# Reshaping a nanobody against RNA-free ribonuclease P

The surface covered by the nanobody lay mostly near the C-terminus of RNA-free ribonuclease P from Thermococcus kodakarensis, where a strand and its flanking helices present a mix of hydrophobic and charged side chains. All structures and binding changes described here were computed, and none was confirmed by measurement.

Target sequence: MKFVLDTSIFVNPEVRKNFGDNPTEAMKTFLSYAEKLFGKVEFYMPPGIYREVMHFVDSEELRPAIELYIIKKPPNVHELKIPAFVVYELIEDIRRRIDKGLRVAEKAVRESVLDTDNVDNIIQKLRRNYRRALREGIVDSKEDFELILLAMELDATIVSADVGILTWAQKMGIKWVDSSVFREVLEGLVEKLEGKNL

Starting nanobody: QVQLVESGGGMVQPGGSLRLSCAASGFTFSNAPMSWVRRAPGKGPEWVSYIFDFLDLTLYADSVKGRFTISRDNAKNTLYLQMNSLKPEDTALYYCARGFGPSDALVYWGQGTQVTVSS

Predicted complex (target, then binder):
Amino acid sequence: MKFVLDTSIFVNPEVRKNFGDNPTEAMKTFLSYAEKLFGKVEFYMPPGIYREVMHFVDSEELRPAIELYIIKKPPNVHELKIPAFVVYELIEDIRRRIDKGLRVAEKAVRESVLDTDNVDNIIQKLRRNYRRALREGIVDSKEDFELILLAMELDATIVSADVGILTWAQKMGIKWVDSSVFREVLEGLVEKLEGKNL
Amino acid sequence: QVQLVESGGGMVQPGGSLRLSCAASGFTFSNAPMSWVRRAPGKGPEWVSYIFDFLDLTLYADSVKGRFTISRDNAKNTLYLQMNSLKPEDTALYYCARGFGPSDALVYWGQGTQVTVSS
């Protein structure tokens, strides 16, 4: 049984609260389940996701357990094959971002005609909104896509609260669990392994 | 292409029983986690039950524990939900899903099957 974890169970306040009051406590709680599941369930992270989580988890004492129970693995991006529809979706997303950027620029031109004494502020607003438009999309980072690719490579289950990631998992036929219910899944697995019937 | 088709809903009196079916195609069914999700009138999606082929794990929402039983037939690529002791609050549109969680990100779910529990 293999899971690929995103950052949400450790750093997203609405999801993390199921595991702990802060990222370090959430990690401790997770590791307690991972220890009990060792040898039956494997937990993976792409290196980029792992680095992001470790930025928020402030405990050198947890590091040996983290390294034992969380497997850092990049997806094999040179060997993986993806369905052609993924390319179509990415092309459409890029086209939408470019179109939004053009509309932001057009708005700035119209504003500059109406307020000629404020051009420097309009340019700063243009730059900010243009960058936002180009970054906005279904998958907005390399790290999010690496999560999807790693899950596909391993035939693993994605654990995430990100609507974009879960949408892609569904489109690609990748198994998934919403992070908001992940602790309940872990508890159920531990109970099954321990044979508890209480 | 993933397809999920729910059936077996209907009208039933309180205390009655129904068995829902979900015919699955377009993926390897035998190793996929599967769930039942419901939408009551005026409410968002609510997770009902989960089945995972690892360790025979089955999970139930507290509101249905002891009354509902999830099962699967891998030879028929079919997921089932046996609903007993039905209550008016079980009235909802029931969906099967590949994966686990009441997510608005569900892209591939069927039309659902309506369950109505009323006098």

Residues are numbered sequentially along each chain, without an antibody numbering scheme. At the start, the binder's CDR3 paired its backbone with target Trp176 and Asp178, while CDR2 leucines lay along the target's last helix. Each mutant was built on the current lead, initially this starting design.

## F100I and L106F

Predicted affinity stayed about level with the current lead, so neither mutation was kept. Binder Phe100 had made backbone hydrogen bonds with target Trp176 and Asp178 and covered Val177, Val181 and Val185. Isoleucine gave up Trp176 and Val185, binder residue 106 left target Gln170, and binder Arg98 lost its contacts. New packing by binder Tyr50 and Phe52 may have compensated.

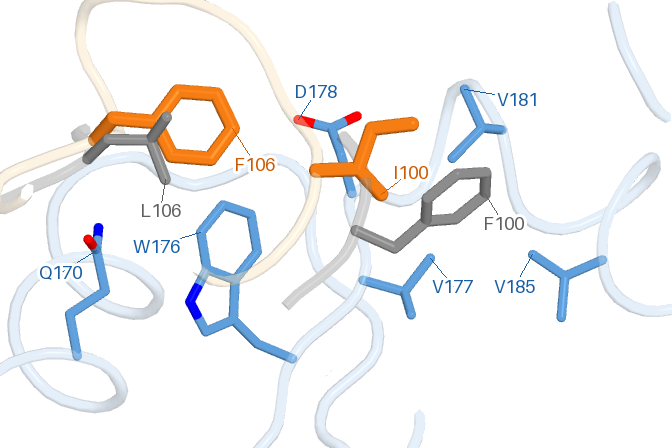
F100I and L106F near target Gln170, Trp176 and Val181, with old side chains gray, new ones orange and target residues blue. In every panel, a dashed line is a polar contact in that particular model; the description keeps to bonds found in a majority of the models.

## P33D, F100L and V107S

Binding was predicted to be impaired. Binder Pro33 had rested on target Lys175, Phe100 on the target's valines, and Val107 on target Gln170. The mutant could not be placed reliably, leaving it unclear whether the new aspartate could pair with the lysine.

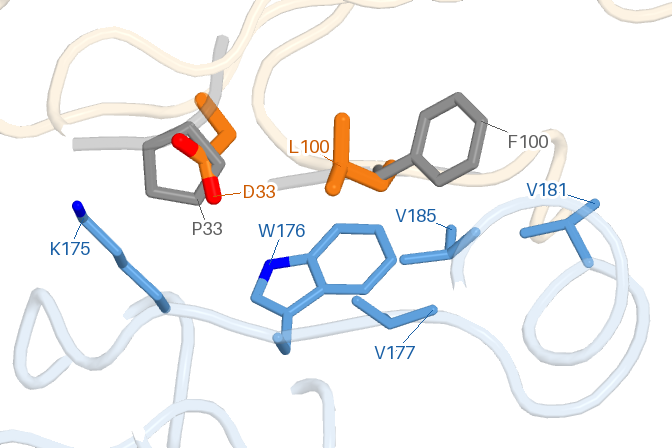
F100L and P33D beside target Lys175, Trp176 and Val177.

## L57W and G101I

This pair was computed to be strongly affinity-reducing. Binder Leu57 had lain against target Gly188 and Leu189, and binder Gly101 had skimmed the target strand. No trustworthy pose emerged, though both sites may have lacked room for the added bulk.

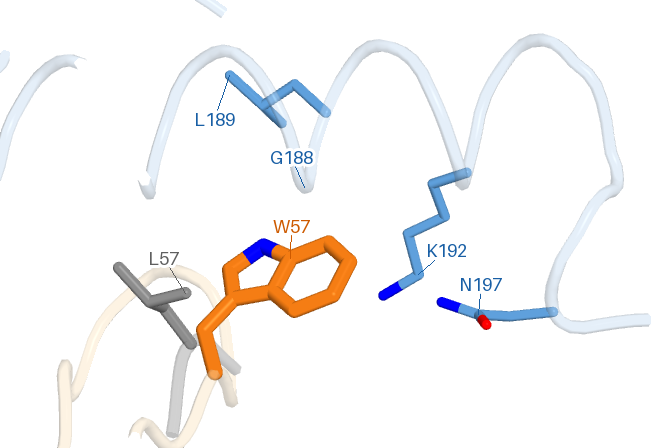
L57W near target Gly188, Leu189 and Lys192, with the old binder superposed on the new pose.

## L57E and P102E

Predicted affinity fell sharply. Binder Leu57 had covered a nonpolar stretch of target helix, while Pro102 had only grazed target Val181. Burying a carboxylate at position 57 would plausibly be costly, but the modelled complex was too uncertain to show this.

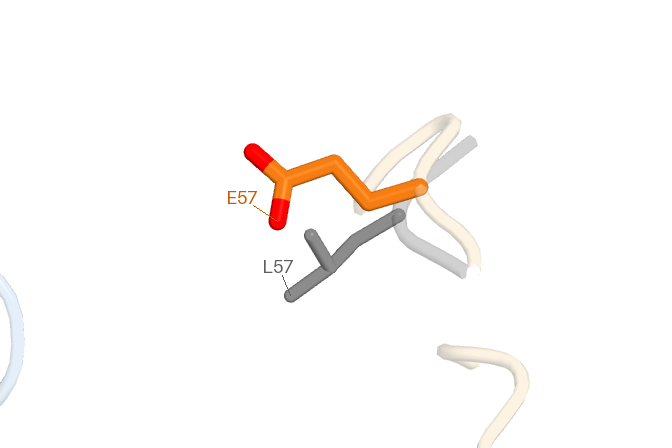
L57E with the old binder superposed on the new pose and no target residue near enough to draw.

## F54L, F100I and V107S

In silico, this looked like a large downgrade. Binder Phe54 had contacted target Met1, Lys40, Val41 and Leu189, and all three mutations trimmed hydrophobic side chains at the interface. Their combined loss may have been too much, although there was no dependable pose to inspect.

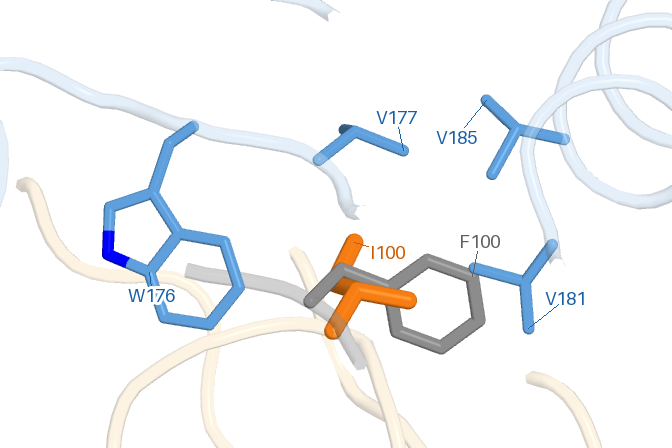
F100I beside target Trp176, Val177, Val181 and Val185.

## F100V and A105M

Predicted affinity improved, and this mutant became the current lead. Binder Val100 kept the backbone bond to target Asp178 but lost the phenylalanine's other contacts. Binder Met105 only brushed target Gln170, whereas alanine had hydrogen-bonded to it through the backbone and touched Val163. Binder Phe52 gained target Val185, but the contacts did not really explain the improvement.

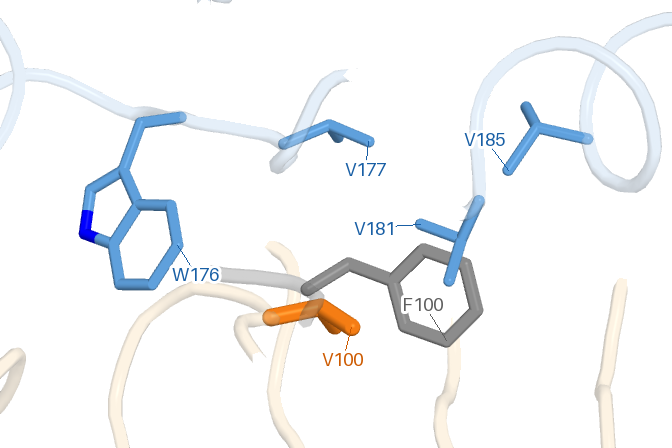
F100V with target Trp176, Val177, Val181 and Val185.

## P33H, L55G and D104E

Modelled binding was greatly improved, and all three mutations were carried forward. Binder His33 preserved the proline's contact with target Lys175 and added a hydrogen bond to Thr157, while binder Asp53 also settled against that lysine. Gly55 gave up the leucine's contacts with target Lys192, Leu193 and Lys196, and binder Phe54 lost most of its packing. Binder residue 104 had no steady partner before or after. The new polar anchor was a plausible cause, though it was never tested alone.

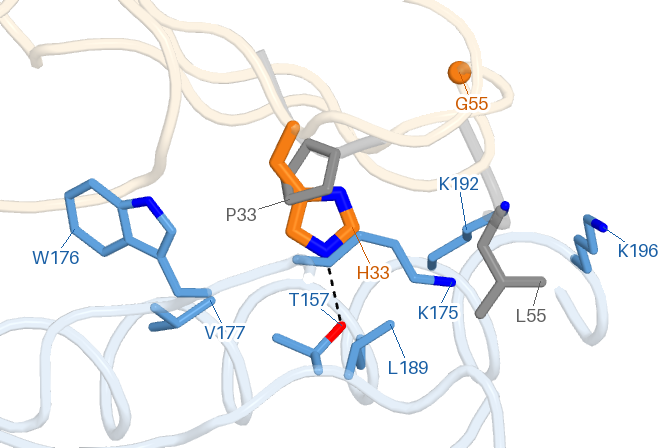
P33H and L55G with target Thr157, Lys175, Lys192 and Lys196.

## P102R and L106F

This pair was predicted to be slightly affinity-enhancing and joined the current lead. Binder Pro102 had simply leaned on target Asp178, whereas arginine hydrogen-bonded to it through the backbone and also bonded to Ser180. Unlike proline, arginine offers hydrogen-bond donors, which may have suited this polar patch. Binder Phe106 stayed on target Trp176, which now also engaged binder Arg98 and Met105.

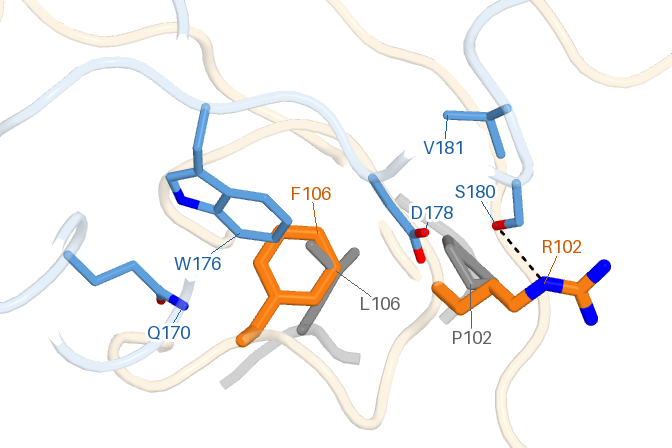
P102R and L106F near target Trp176, Asp178 and Ser180.

## R98E, G99M and F106L

Predicted affinity dropped steeply. Binder Arg98 had hydrogen-bonded to the backbone of target Gln170, and binder Gly99 and Phe106 had adjoined target Trp176. No convincing pose remained. Since leucine at 106 had served in earlier leads, the charge reversal or crowding at 99 seemed likelier causes.

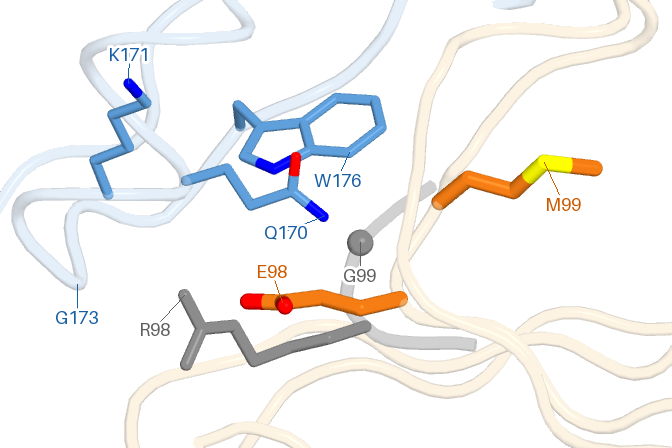
R98E and G99M near target Gln170, Gly173 and Trp176.

## N31E and V100F

The computed result was a downgrade. Binder residue 31 remained peripheral. Restored Phe100 reached target Val181 and Val185 but lost the valine's contact with Val177 and its backbone bond to Trp176. Binder Phe52 also lost target Val177, suggesting that the ring disturbed its neighbours.

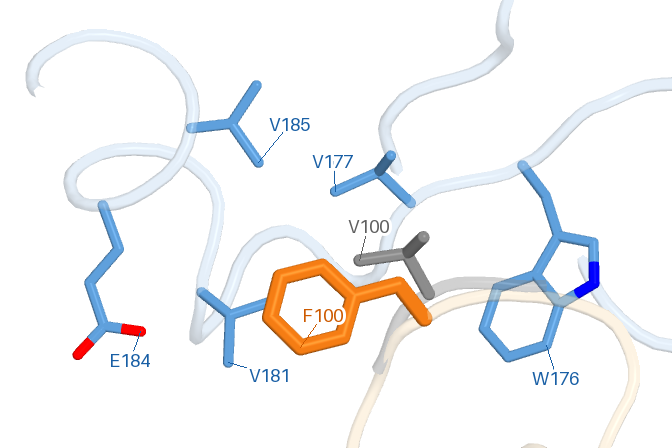
V100F beside target Trp176, Val177, Val181 and Val185.

## F52I, D53W and R102Y

Expected affinity was greatly diminished relative to the current lead. Binder Phe52 had spanned target Met1, Phe3, Val177 and Val185, but isoleucine reached only Met1. Binder Trp53 still touched target Lys175 without the aspartate's salt bridge. Binder Tyr102 traded the arginine's hydrogen bonds for one to target Glu184. The scattered new contacts apparently could not replace what was lost.

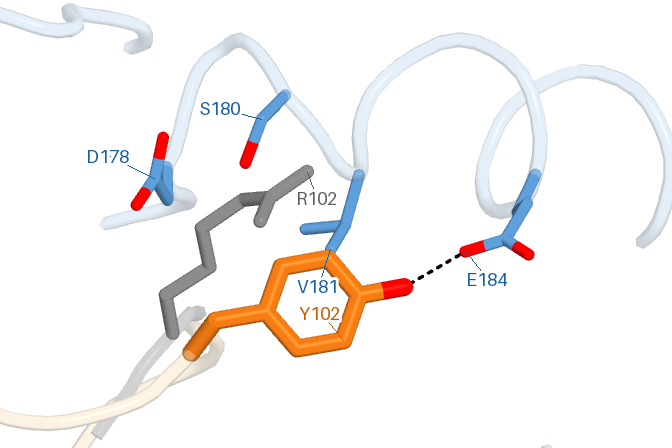
R102Y with target Asp178, Ser180, Val181 and Glu184.

## Y50K and F52E

Binding was severely impaired in the prediction. Both binder rings had lain on target Val185, with Phe52 extending across the adjoining hydrophobic patch. The mutant found no reliable placement, consistent with the cost of putting charges against a nonpolar surface.

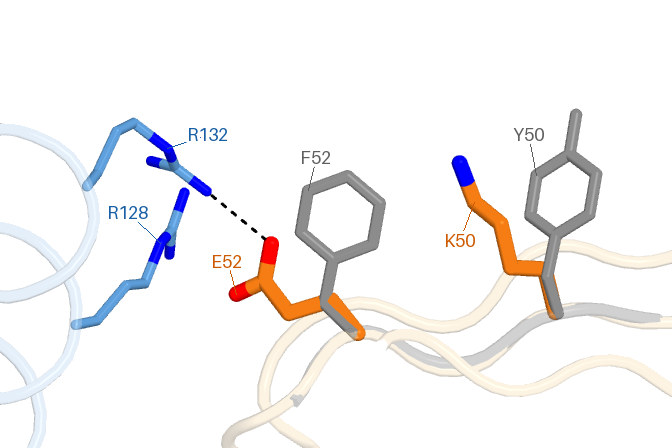
F52E and Y50K near target Arg128 and Arg132, with the old binder superposed on the new pose.

## Y50L, G101K and M105W

These mutations were modelled as strongly affinity-reducing. Binder Met105 had nestled among target Val163, Leu166 and Trp176, whereas tryptophan, perhaps too large, made no lasting contact. Binder Leu50 scarcely reached the tyrosine's partner, target Val185. Binder Lys101 added packing that glycine had lacked, but backbone bonds to target Trp176 disappeared, and binder Glu104 approached the like-charged target Asp178.

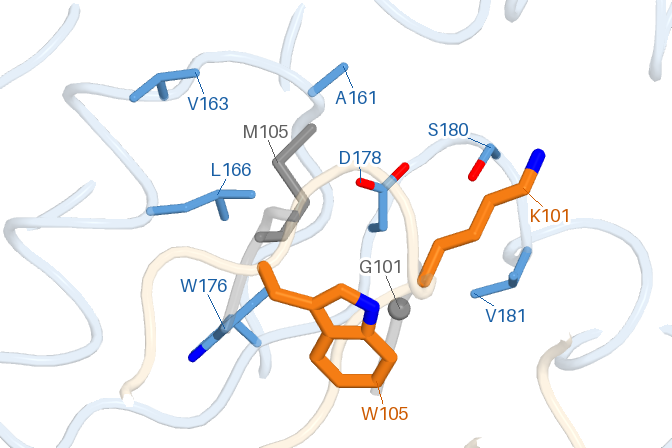
M105W and G101K near target Val163, Leu166, Trp176 and Asp178.

## G99L, V100G and Y108W

Predicted affinity went far down. Binder Val100 had paired with the target strand, Gly99 had sat beside target Trp176, and Tyr108 had touched target Gln170. Glycine at 100 may have loosened the pairing while leucine crowded it, but no credible pose was available to check.

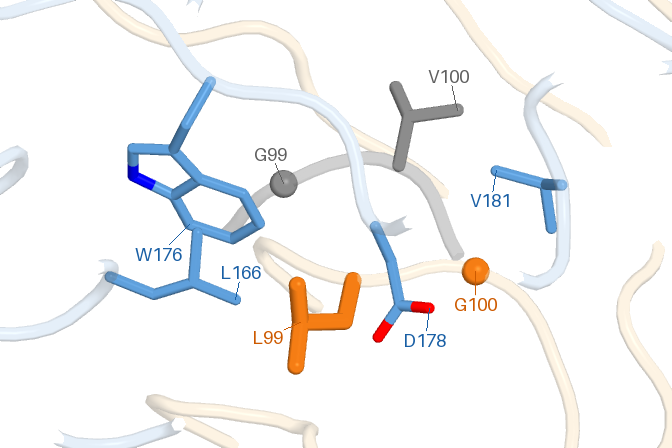
V100G and G99L near target Trp176 and Asp178, with the old binder superposed on the new pose.

## F52M and M105A

In silico, this was a major step down. Of the phenylalanine's partners, binder Met52 retained only target Val185. Binder Ala105 kept target Val163 but fell short of Leu166 and Trp176. Binder Arg102 gained a salt bridge to target Glu184, apparently too little to offset thinner packing at both hydrophobic sites and lost backbone bonds.

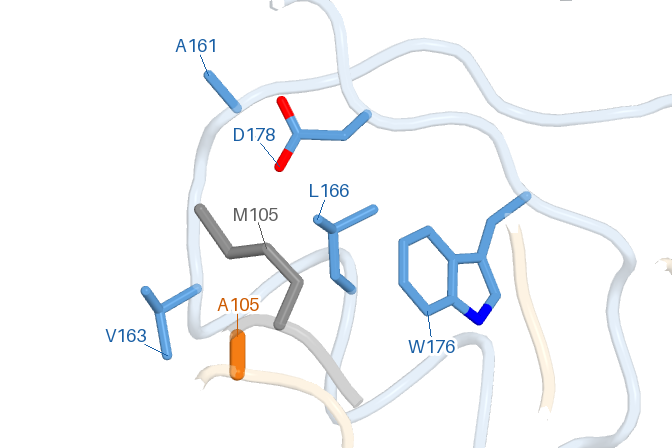
M105A beside target Val163, Leu166 and Trp176.

## N31K, V100K and R102S

Computed affinity was much lower than that of the current lead. Binder Val100 and Arg102 had held the target segment from Trp176 to Ser180, and binder Asn31 had lain near target Lys175. The new pose was unreliable, but lysines may have been unwelcome beside target Val177 and Lys175, one nonpolar and the other positive.

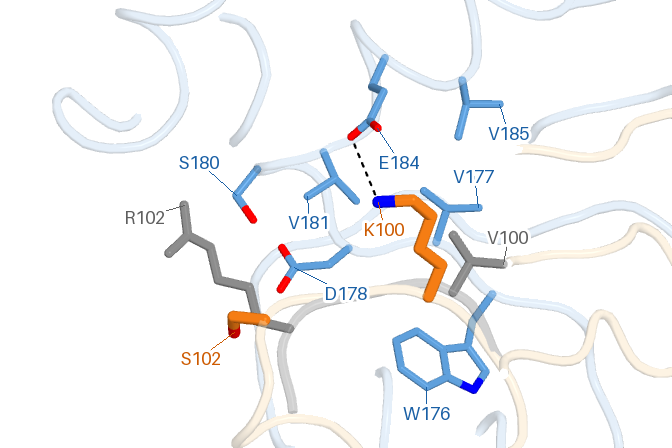
V100K and R102S near target Val177, Asp178 and Ser180.

## V100F and V107A

Binding was predicted to weaken. Binder Phe100 preserved the strand pairing and added target Val185, yet binder Phe52 again lost target Val177. Binder Ala107 kept target Gln170 but lost the valine's contact with Thr167. Either mutation could have contributed.

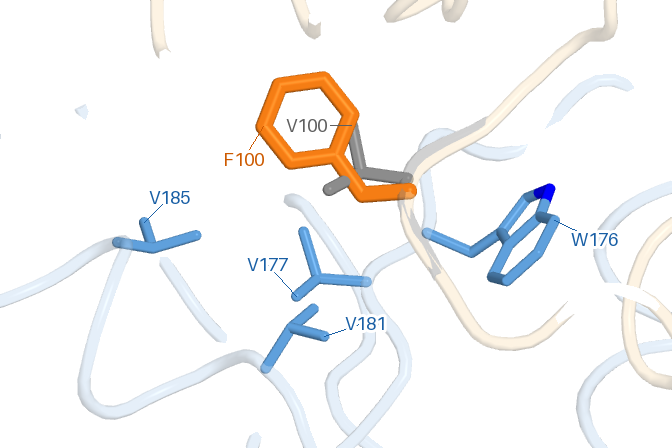
V100F against target Trp176, Val177, Val181 and Val185.

## The final design: P33H, L55G, F100V, P102R, D104E, A105M and L106F

The best design was the lead established by P102R and L106F. It had a confidently modelled interface and was predicted to bind far better than the starting nanobody.

Final sequence: QVQLVESGGGMVQPGGSLRLSCAASGFTFSNAHMSWVRRAPGKGPEWVSYIFDFGDLTLYADSVKGRFTISRDNAKNTLYLQMNSLKPEDTALYYCARGVGRSEMFVYWGQGTQVTVSS

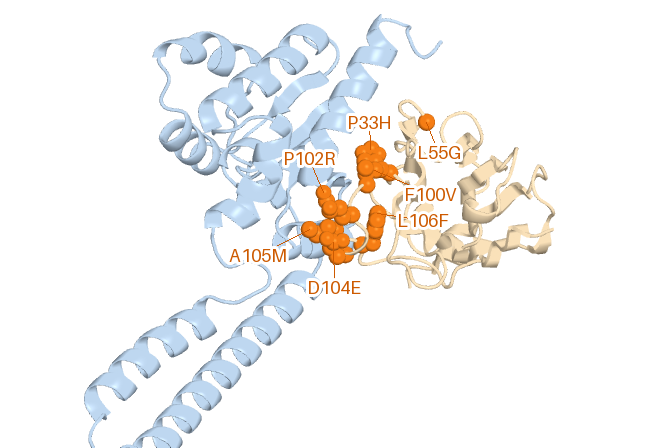
The whole final complex, with the target pale blue, the binder pale orange and side chains that differ from the start as orange spheres.

## What this target wants from a binder

The predictions favored a CDR3 backbone paired with target Trp176 and Asp178, with a compact valine at binder position 100. Around it they favored a flexible hydrophobic side chain at 105, reaching target Val163, Leu166 and Trp176, and an aromatic ring at 52, spanning target Met1, Phe3, Val177 and Val185. Binder Tyr50 and Leu57 covered the target's last helix, and Val107 lay against target Thr167 and Gln170.

The favored polar residues had specific partners: binder His33 with target Thr157, binder Asp53 with target Lys175, binder Arg98 with the backbone of target Gln170, and binder Arg102 with target Ser180.

Designs were predicted to fare worse with charges at binder positions 50, 52, 57 or 100, bulk in place of Gly99 or Gly101, a nonaromatic residue at 52, or alanine or tryptophan replacing Met105. Because every mutant carried several mutations, these preferences for individual positions remain inferences.